Client: A tryptophan sits on a helix at this site, in the putative Se/S carrier protein-like domain-containing protein from Bacillota. What does an antibody Fv need in order to bind there?

Target sequence: MRAKRPYIVLSFRTTVEAMAWEKHCEAERIPGRLIPLPRELSAGCGLAWRMPPEDWQLWQSRIDPAAYDAAAVVEQ

Starting Fv: VH: QVQLVQSGAEVKKPGSSVKVSCKASGGTSTNYYISWVRQAPGQGLEYLGWINPKKDRTKYNEKFKGRVTITADKSTSTAYMELSSLRSEDTAVYYCARKDTDPYDDDDLPEYWGQGTMVTVSS VL: DVVMTQSPLSLPVTLGQPASISCRSSQSLLPEYIVAFIYWFQQRPGQSPRRLIYKGSNRDSGVPDRFSGSGSGTDFTLKISRVEAEDVGVYYCMQNFFNLRTFGQGTKLEIK

Structure prediction before any mutation:
């Protein structure tokens, strides 16, 4: 059984927003990846962006908070 | 060096709306956030939300979503906060605060505060 | 929602003596990362708030070195090594972990 660890998870209102976010991160080299929306979260779309906490600490000032719907800590 | 000057005190009836202005002078940055914070008499600070005028982006404290609207006019360097459906518990001093951004600087840049605007909601 | 809890809420201090204000975040996950998002504000009587400390321990420009911030996990502290008359006011901790500010209740510092 693998021990869970905490991640920062960004949710979105639409799949278009989630995919646009992914393209933006690829262009800007922002770490993370799209995942299925975790069961613990409720959002308008079934995709979310997951990133390690250490990357959130380094990159959060460069992430536009208006580009996502909500942010949470989720253990995975 | 940035200075923020807010509009004057207002007395409002319950159910009405108020719009507070925050005019900036002296700043050279075009990429900044204007935040709004309120303080009821004898109480602590309560965050309302922010706007980045260059990016035309806003975010609101969920408690106030639906009643608060934050806007900006870049040509006059003025931000606005409008609170609708006023209640007596909305009586507070409303502050604007400005923080410039720089994606290449690891240190936080200075934060500037307006003088505050008293909004009194009474019948 | 994150709650920031300060103690004490009222802090009478003798001039020239140290003062210590505690702040606790309700964020129990990622305790090793929270301190980077902790800020301290001072509000003198009749004035607007002023940022004193950013990112846990960094003093803003013009803030005297008698002010220091520290902490780890979910517990953070603002210390004043020698309280001066100009330090009277209310002190707030604030967490900005998700770019949405959450203030503590405030600690009123008074001279005995």
């Amino acid at each position: 059984m693998r021990a869970k660890r905490p991640y920062i998870v960004l949710s979105f209102r639409t799949t278009v927003e989630a995919m646009a976010w992914e393209k933006h991160c690829e262009a800007e080299r922002i770490p993370g990846r799209l995942i299925p929306l975790p069961r613990e979260l409720s959002a308008g779309c079934g995709l979310a962006w997951r990133m390690p906490p250490e990357d959130w600490q380094l990159w959060q000032s460069r992430i536009d908070p208006a580009a996502y719907d909500a942010a949470a800590v989720v253990e995975q | 060096q940035v200075q923020l000057v807010q509009s004057g005190a207002e007395v409002k009836k319950p159910g009405s709306s108020v719009k507070v202005s925050c005019k900036a002078s002296g700043g050279t940055s075009t990429n900044y956030y204007i935040s709004w914070v309120r303080q009821a008499p004898g109480q602590g600070l309560e965050y309302l939300g922010w706007i980045n005028p260059k990016k035309d982006r806003t975010k609101y404290n969920e408690k106030f979503k639906g009643r608060v609207t934050i806007t900006a006019d870049k040509s006059t360097s003025t931000a606005y906060m409008e609170l609708s459906s006023l209640r007596s518990e909305d009586t507070a001093v409303y502050y604007c605060a400005r923080k410039d951004t720089d994606p290449y600087d690891d240190d936080d840049l200075p934060e500037y505060w307006g003088q505050g605007t008293m909004v009194t909601v009474s019948s | 929602d994150v709650v920031m809890t300060q103690s004490p809420l009222s802090l009478p201090v003798t001039l020239g003596q140290p003062a210590s204000i505690s702040c606790r975040s309700s964020q129990s996950l990622l305790p090793e990362y929270i301190v980077a998002f902790i800020y301290w504000f001072q509000q003198r009587p009749g004035q607007s708030p002023r940022r004193l400390i950013y990112k846990g321990s960094n003093r803003d420009s013009g803030v005297p070195d008698r002010f220091s911030g520290s902490g780890s996990g979910t517990d953070f502290t603002l210390k004043i090594s020698r309280v001066e008359a100009e330090d009277v006011g209310v002190y707030y901790c604030m967490q900005n972990f998700f770019n949405l500010r959450t203030f503590g209740q405030g600690t009123k510092l008074e001279i005995k």

Consultant: Every structure and outcome here is computed, with no measured affinity behind it. Numbering is sequential along each chain; H: and L: mark the heavy and light chains, and unprefixed residues are the target's. That tryptophan, Trp56, starts out against L:Phe97 and L:Phe98, while the heavy chain meets Pro65 and Ala66. Each round is compared with the parent sequence, the best design so far.

Client: What does H: tyrosine 33 to aspartate do?

Consultant: Predicted binding is reduced. This CDR-H1 tyrosine only grazes Pro65, and the variant has no reliable pose, so the contacts say little about why.

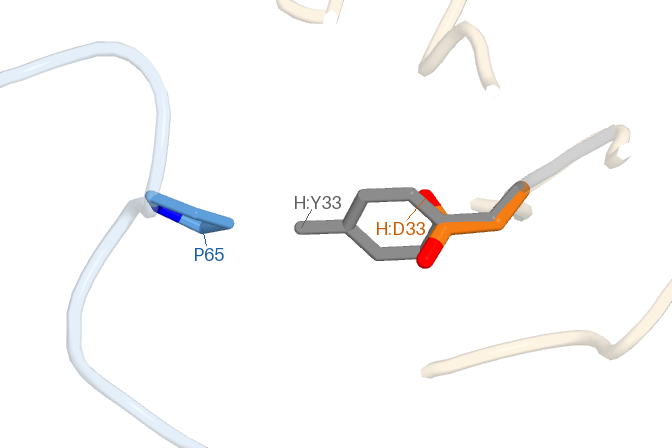
H: tyrosine 33 to aspartate is overlaid on the parent's pose near Pro65, with the old side chain gray, the new one orange and the target blue. Here and below, any dashes link polar atoms that lie close in one sampled model; a bond that most other predictions lack is treated as absent in the text.

Client: And L: phenylalanine 98 to serine?

Consultant: It scores below the parent sequence. The CDR-L3 ring lies against Ile8, Trp56, Ala71, Ala72 and Val73, a hydrophobic patch. The variant's placement is uncertain, but serine is probably too small and polar to cover that surface.

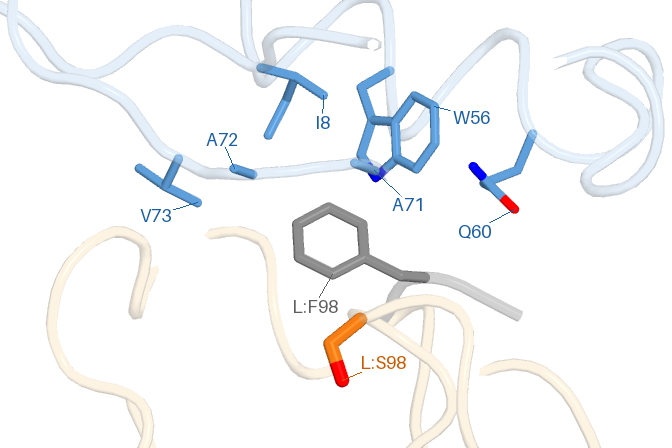
L: phenylalanine 98 to serine is shown with Ile8, Trp56 and Val73.

Client: What about H: arginine 57 to asparagine?

Consultant: That is expected to hurt. The CDR-H2 arginine rests on Ala66 and hydrogen-bonds to its backbone. Asparagine may be too short to do the same, though there is no dependable pose to confirm it.

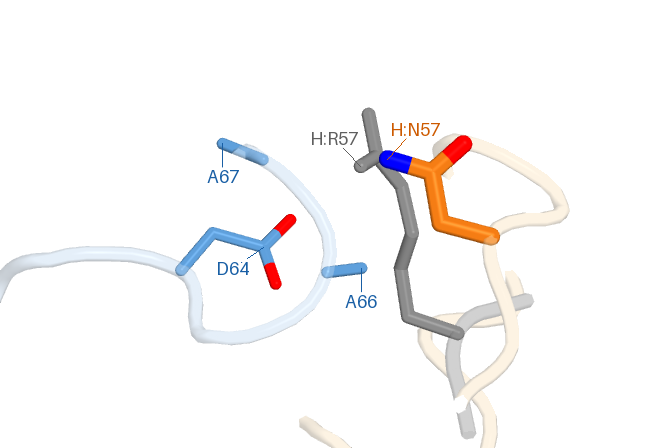
H: arginine 57 to asparagine appears beside Asp64, Ala66 and Ala67.

Client: How does L: phenylalanine 98 to proline fare?

Consultant: It is predicted to impair binding. No clear pose emerges. Proline lacks the reach that lets phenylalanine span Ile8 and Val73, and its constrained backbone may also distort the loop.

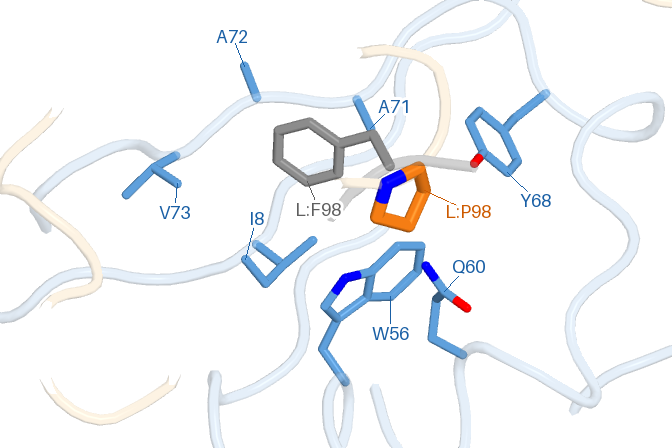
L: phenylalanine 98 to proline is overlaid on the parent's pose near Ile8, Trp56 and Val73.

Client: Next door, L: phenylalanine 97 to tyrosine?

Consultant: This scores below the parent sequence. Phenylalanine touches Ile8 and Trp56, and its backbone hydrogen-bonds to Trp56. An added hydroxyl may fit poorly among those nonpolar surfaces, but the variant cannot be placed with confidence.

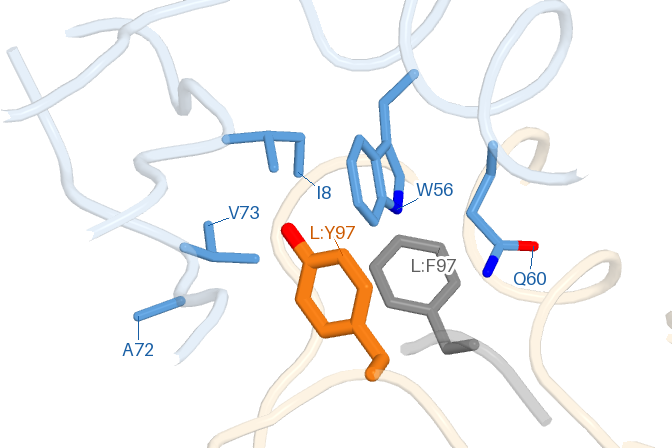
L: phenylalanine 97 to tyrosine is shown with Ile8, Trp56 and Gln60.

Client: What happens with L: tyrosine 33 to arginine?

Consultant: Predicted binding is reduced. This CDR-L1 tyrosine lies along Pro53, Glu54 and Gln57, hydrogen-bonding to Glu54. Arginine's contacts are unresolved; any attraction to the glutamate apparently fails to replace the ring's fit.

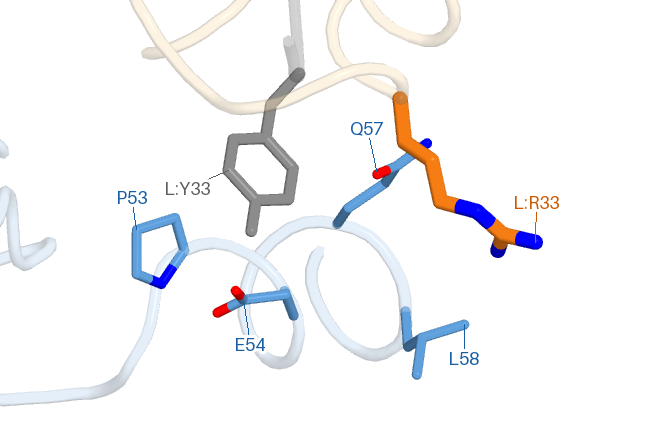
L: tyrosine 33 to arginine appears beside Pro53, Glu54 and Gln57.

Client: And L: phenylalanine 97 to leucine?

Consultant: Predicted binding is improved, and the edit joins the parent sequence. Leucine gives up the packing against Ile8 and Trp56, and L:Tyr33 loses touch with Gln57, but the backbone of L:Leu97 hydrogen-bonds to Gln60 as well as Trp56. A smaller side chain may let the loop settle against the helix, which would also fit the result with tyrosine.

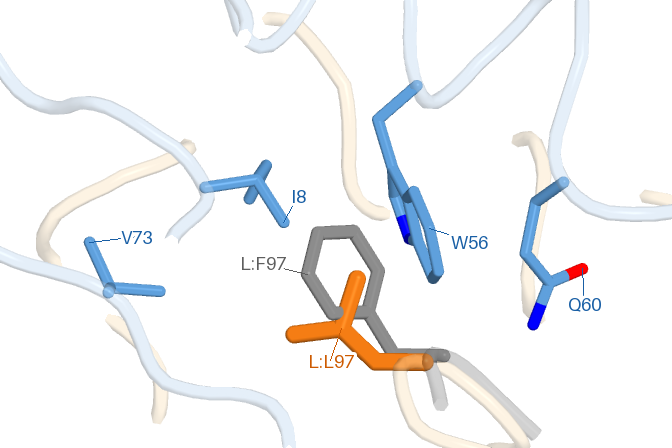
L: phenylalanine 97 to leucine is shown with Ile8, Trp56 and Gln60.

Client: What about L: phenylalanine 98 to leucine?

Consultant: It scores above the parent sequence and is carried forward. Leucine keeps Ile8, Ala71, Ala72 and Val73, dropping only Trp56. Taken with serine and proline, this suggests that the patch wants a sizeable hydrophobic side chain, which need not be aromatic.

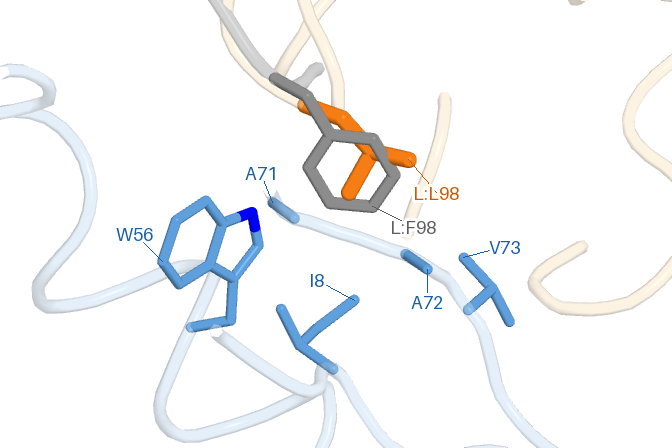
L: phenylalanine 98 to leucine appears with Ile8, Trp56, Ala71, Ala72 and Val73.

Client: And L: phenylalanine 37 to leucine?

Consultant: That is expected to hurt badly. In the current parent sequence, this CDR-L1 ring spans Trp56, Gln57 and Gln60. Leucine reaches only Gln60, and L:Leu30 loses Val73. This stretch of helix seems to need the ring's broad face.

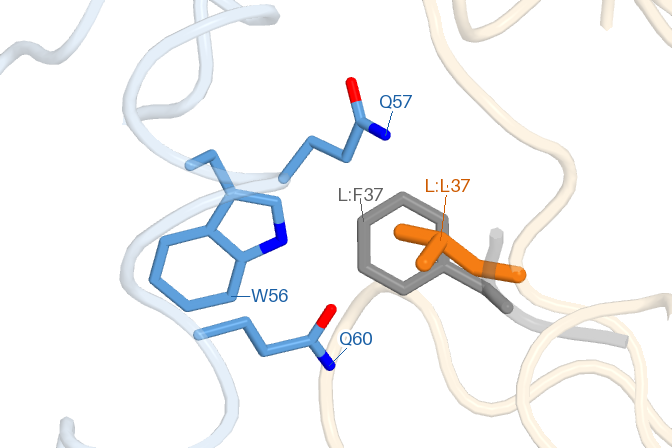
L: phenylalanine 37 to leucine is shown with Trp56, Gln57 and Gln60.

Client: How does L: asparagine 99 to leucine do?

Consultant: It scores far below the parent sequence. The CDR-L3 asparagine now hydrogen-bonds to Gln60 and Tyr68 while touching Pro65. Leucine contacts Trp56, Gln60 and Pro65, but its side chain cannot hydrogen-bond, and the extra packing appears a poor exchange.

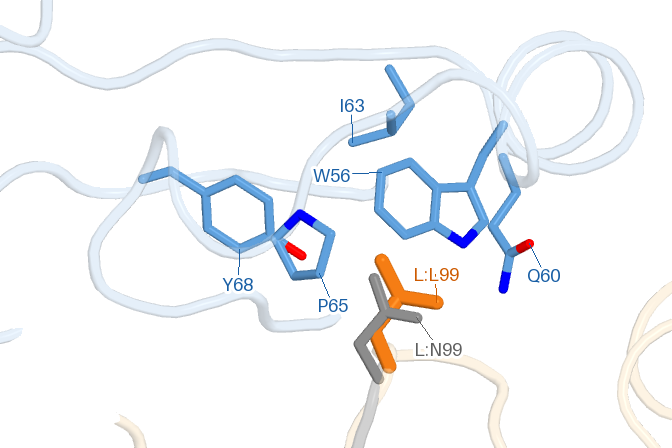
L: asparagine 99 to leucine appears among Trp56, Gln60, Pro65 and Tyr68.

Client: What does the round with H: tyrosine 33 to glutamate show?

Consultant: The edit is predicted to impair binding. By this round, the tyrosine hydrogen-bonds to Asp64 and leans on Pro65, whereas glutamate holds no lasting contact. Both acidic replacements fare worse, perhaps because they remove the ring and put negative charge near Asp64.

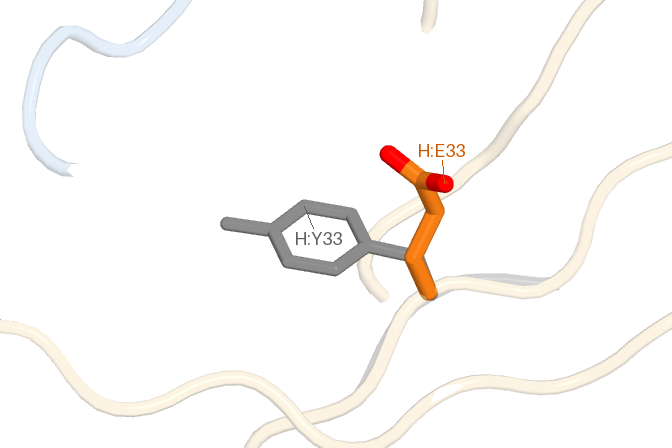
H: tyrosine 33 to glutamate is shown with the old binder overlaid on the new pose and no target residue close enough to draw.

Client: And L: asparagine 99 to serine?

Consultant: Predicted binding is sharply reduced. Serine still hydrogen-bonds to Gln60 and Tyr68, and L:Tyr33 regains Gln57, but the packing against Pro65 disappears. Hydrogen bonds alone seem insufficient, although the contacts hardly explain so large a drop.

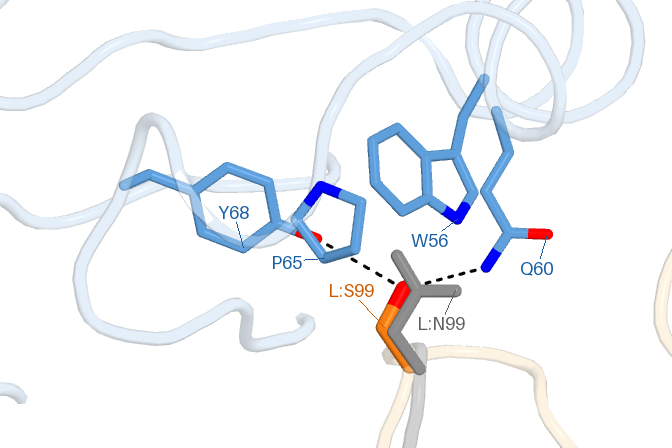
L: asparagine 99 to serine is shown with Gln60, Pro65 and Tyr68.

Client: What about H: threonine 101 to phenylalanine?

Consultant: It is expected to help greatly, and it enters the parent sequence. This CDR-H3 threonine has no stable contact, while phenylalanine lies across Arg62, Ile63 and Asp64. H:Tyr33 also gains a hydrogen bond to the backbone of Ala66. The ring probably buries surface that threonine cannot reach, where the target's helix runs into a loop.

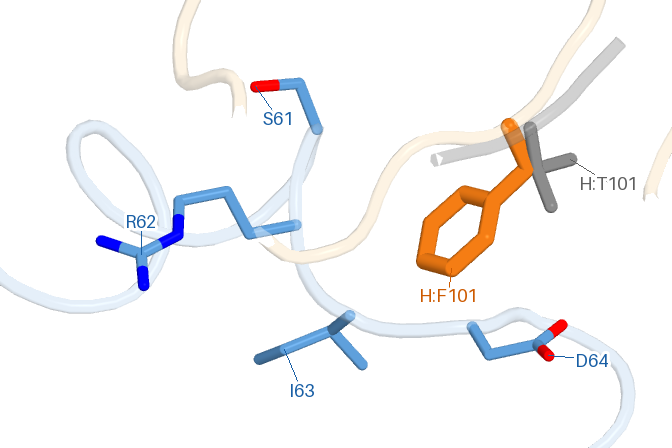
H: threonine 101 to phenylalanine appears beside Arg62, Ile63 and Asp64.

Client: In the same CDR, H: leucine 109 to glycine?

Consultant: Predicted binding is essentially unchanged, so the parent sequence keeps leucine. Neither residue steadily engages the target, and a new contact between H:Tyr33 and Ala66 brings no evident benefit.

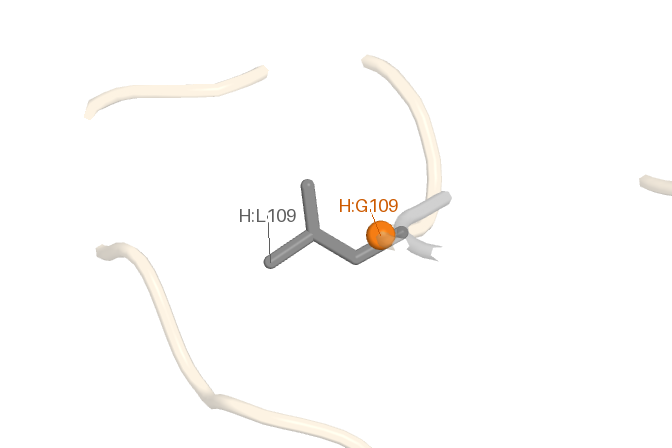
H: leucine 109 to glycine is shown with no target residue close enough to draw.

Client: How about L: phenylalanine 37 to glycine?

Consultant: That is predicted to impair binding severely. The contacts with Trp56, Gln57 and Gln60 vanish. L:Leu30 also loses Val73, L:Leu98 loses Ile8, and the backbone of H:Asp106 loses its hydrogen bond to Ser61. H:Arg57 gains hydrogen bonds to the backbones of Ala66 and Tyr68, apparently without compensating. As with leucine, removing the ring seems to loosen neighbouring contacts.

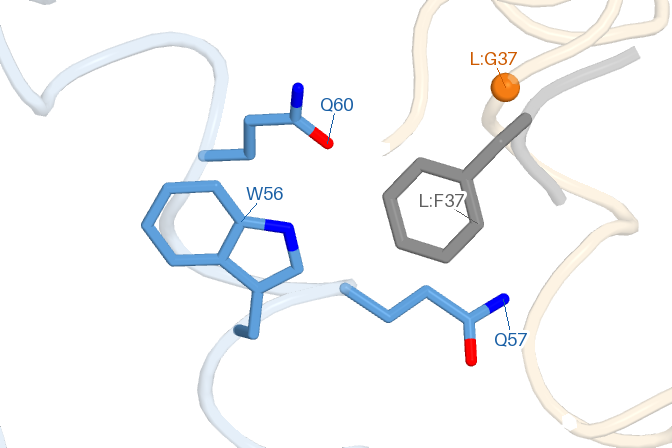
L: phenylalanine 37 to glycine appears with Trp56, Gln57 and Gln60.

Client: And H: asparagine 31 to aspartate?

Consultant: It scores far below the parent sequence. This CDR-H1 asparagine just brushes Asp64, and aspartate makes no consistent contact. H:Asp106 loses its bond to Ser61, while H:Lys55 gains contact with Asp64 and H:Arg57 bonds to the backbones of Ala66 and Tyr68. Since the edit changes charge more than size, repulsion from Asp64 is a plausible cause.

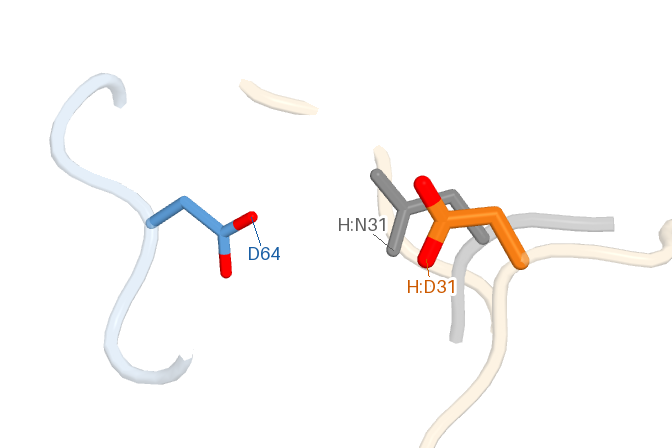
H: asparagine 31 to aspartate is shown near Asp64.

Client: What does L: asparagine 99 to valine do?

Consultant: Predicted binding is greatly reduced. Valine loses the bonds to Gln60 and Tyr68 and the contact with Pro65, merely skimming Tyr68 and Ala71. L:Leu98 loses Ile8, though H:Tyr33 and H:Arg57 gain contacts with Ala66. Of the residues tried here, only asparagine combines hydrogen bonding with packing against Pro65, which may explain its advantage.

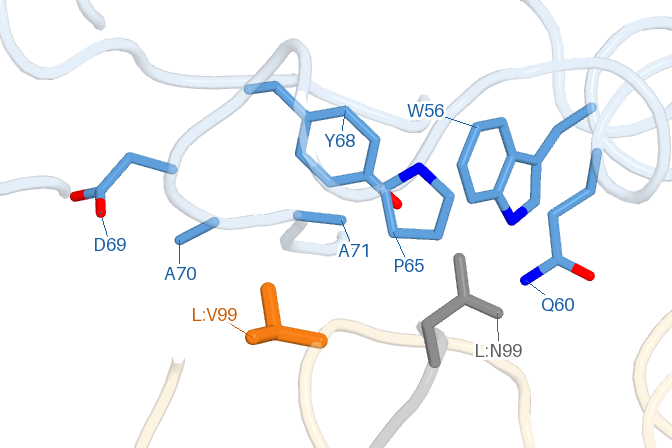
L: asparagine 99 to valine appears among Gln60, Pro65, Tyr68 and Ala71.

Client: Which design comes out best overall?

Consultant: The one combining L: phenylalanine 97 to leucine, L: phenylalanine 98 to leucine and H: threonine 101 to phenylalanine. Its predicted binding is greatly improved over the start, and its interface is modelled with confidence.

Final Fv: VH: QVQLVQSGAEVKKPGSSVKVSCKASGGTSTNYYISWVRQAPGQGLEYLGWINPKKDRTKYNEKFKGRVTITADKSTSTAYMELSSLRSEDTAVYYCARKDFDPYDDDDLPEYWGQGTMVTVSS VL: DVVMTQSPLSLPVTLGQPASISCRSSQSLLPEYIVAFIYWFQQRPGQSPRRLIYKGSNRDSGVPDRFSGSGSGTDFTLKISRVEAEDVGVYYCMQNLLNLRTFGQGTKLEIK

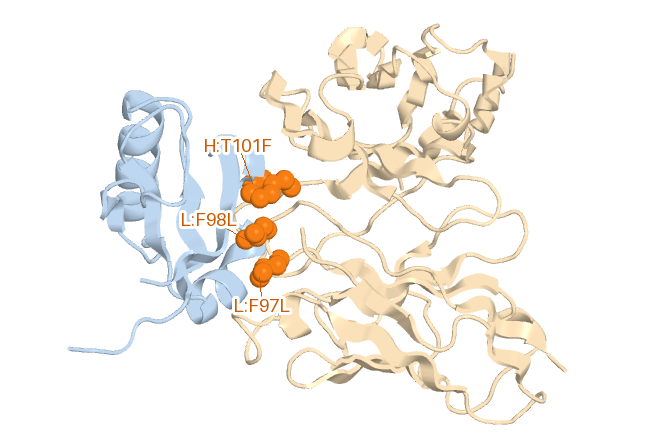
The whole final complex shows the target in pale blue, the binder in pale orange and the side chains that differ from the start as orange spheres.

Client: So what does this target want from a binder?

Consultant: On the light chain, the predictions favor leucine at L:98 over the hydrophobic strands around Ile8 and Val73, and leucine at L:97, whose backbone bonds to Trp56 and Gln60. Along the helix, they favor the rings of L:Phe37 and L:Tyr33, with the amide of L:Asn99 linking Gln60 and Tyr68 beside Pro65.

On the heavy chain, they favor H:Phe101 across Arg62 to Asp64, H:Tyr33 at Asp64 and Pro65, and the long, basic H:Arg57. In the final model, that arginine forms a salt bridge with Glu17 despite lying near Arg13, and H:Lys55 pairs with Asp64.

They disfavor acidic residues at H:31 and H:33, near Asp64, along with smaller side chains at L:37, arginine at L:33, tyrosine at L:97, and serine or proline at L:98. At L:99, they disfavor giving up either the hydrogen bonds or the packing.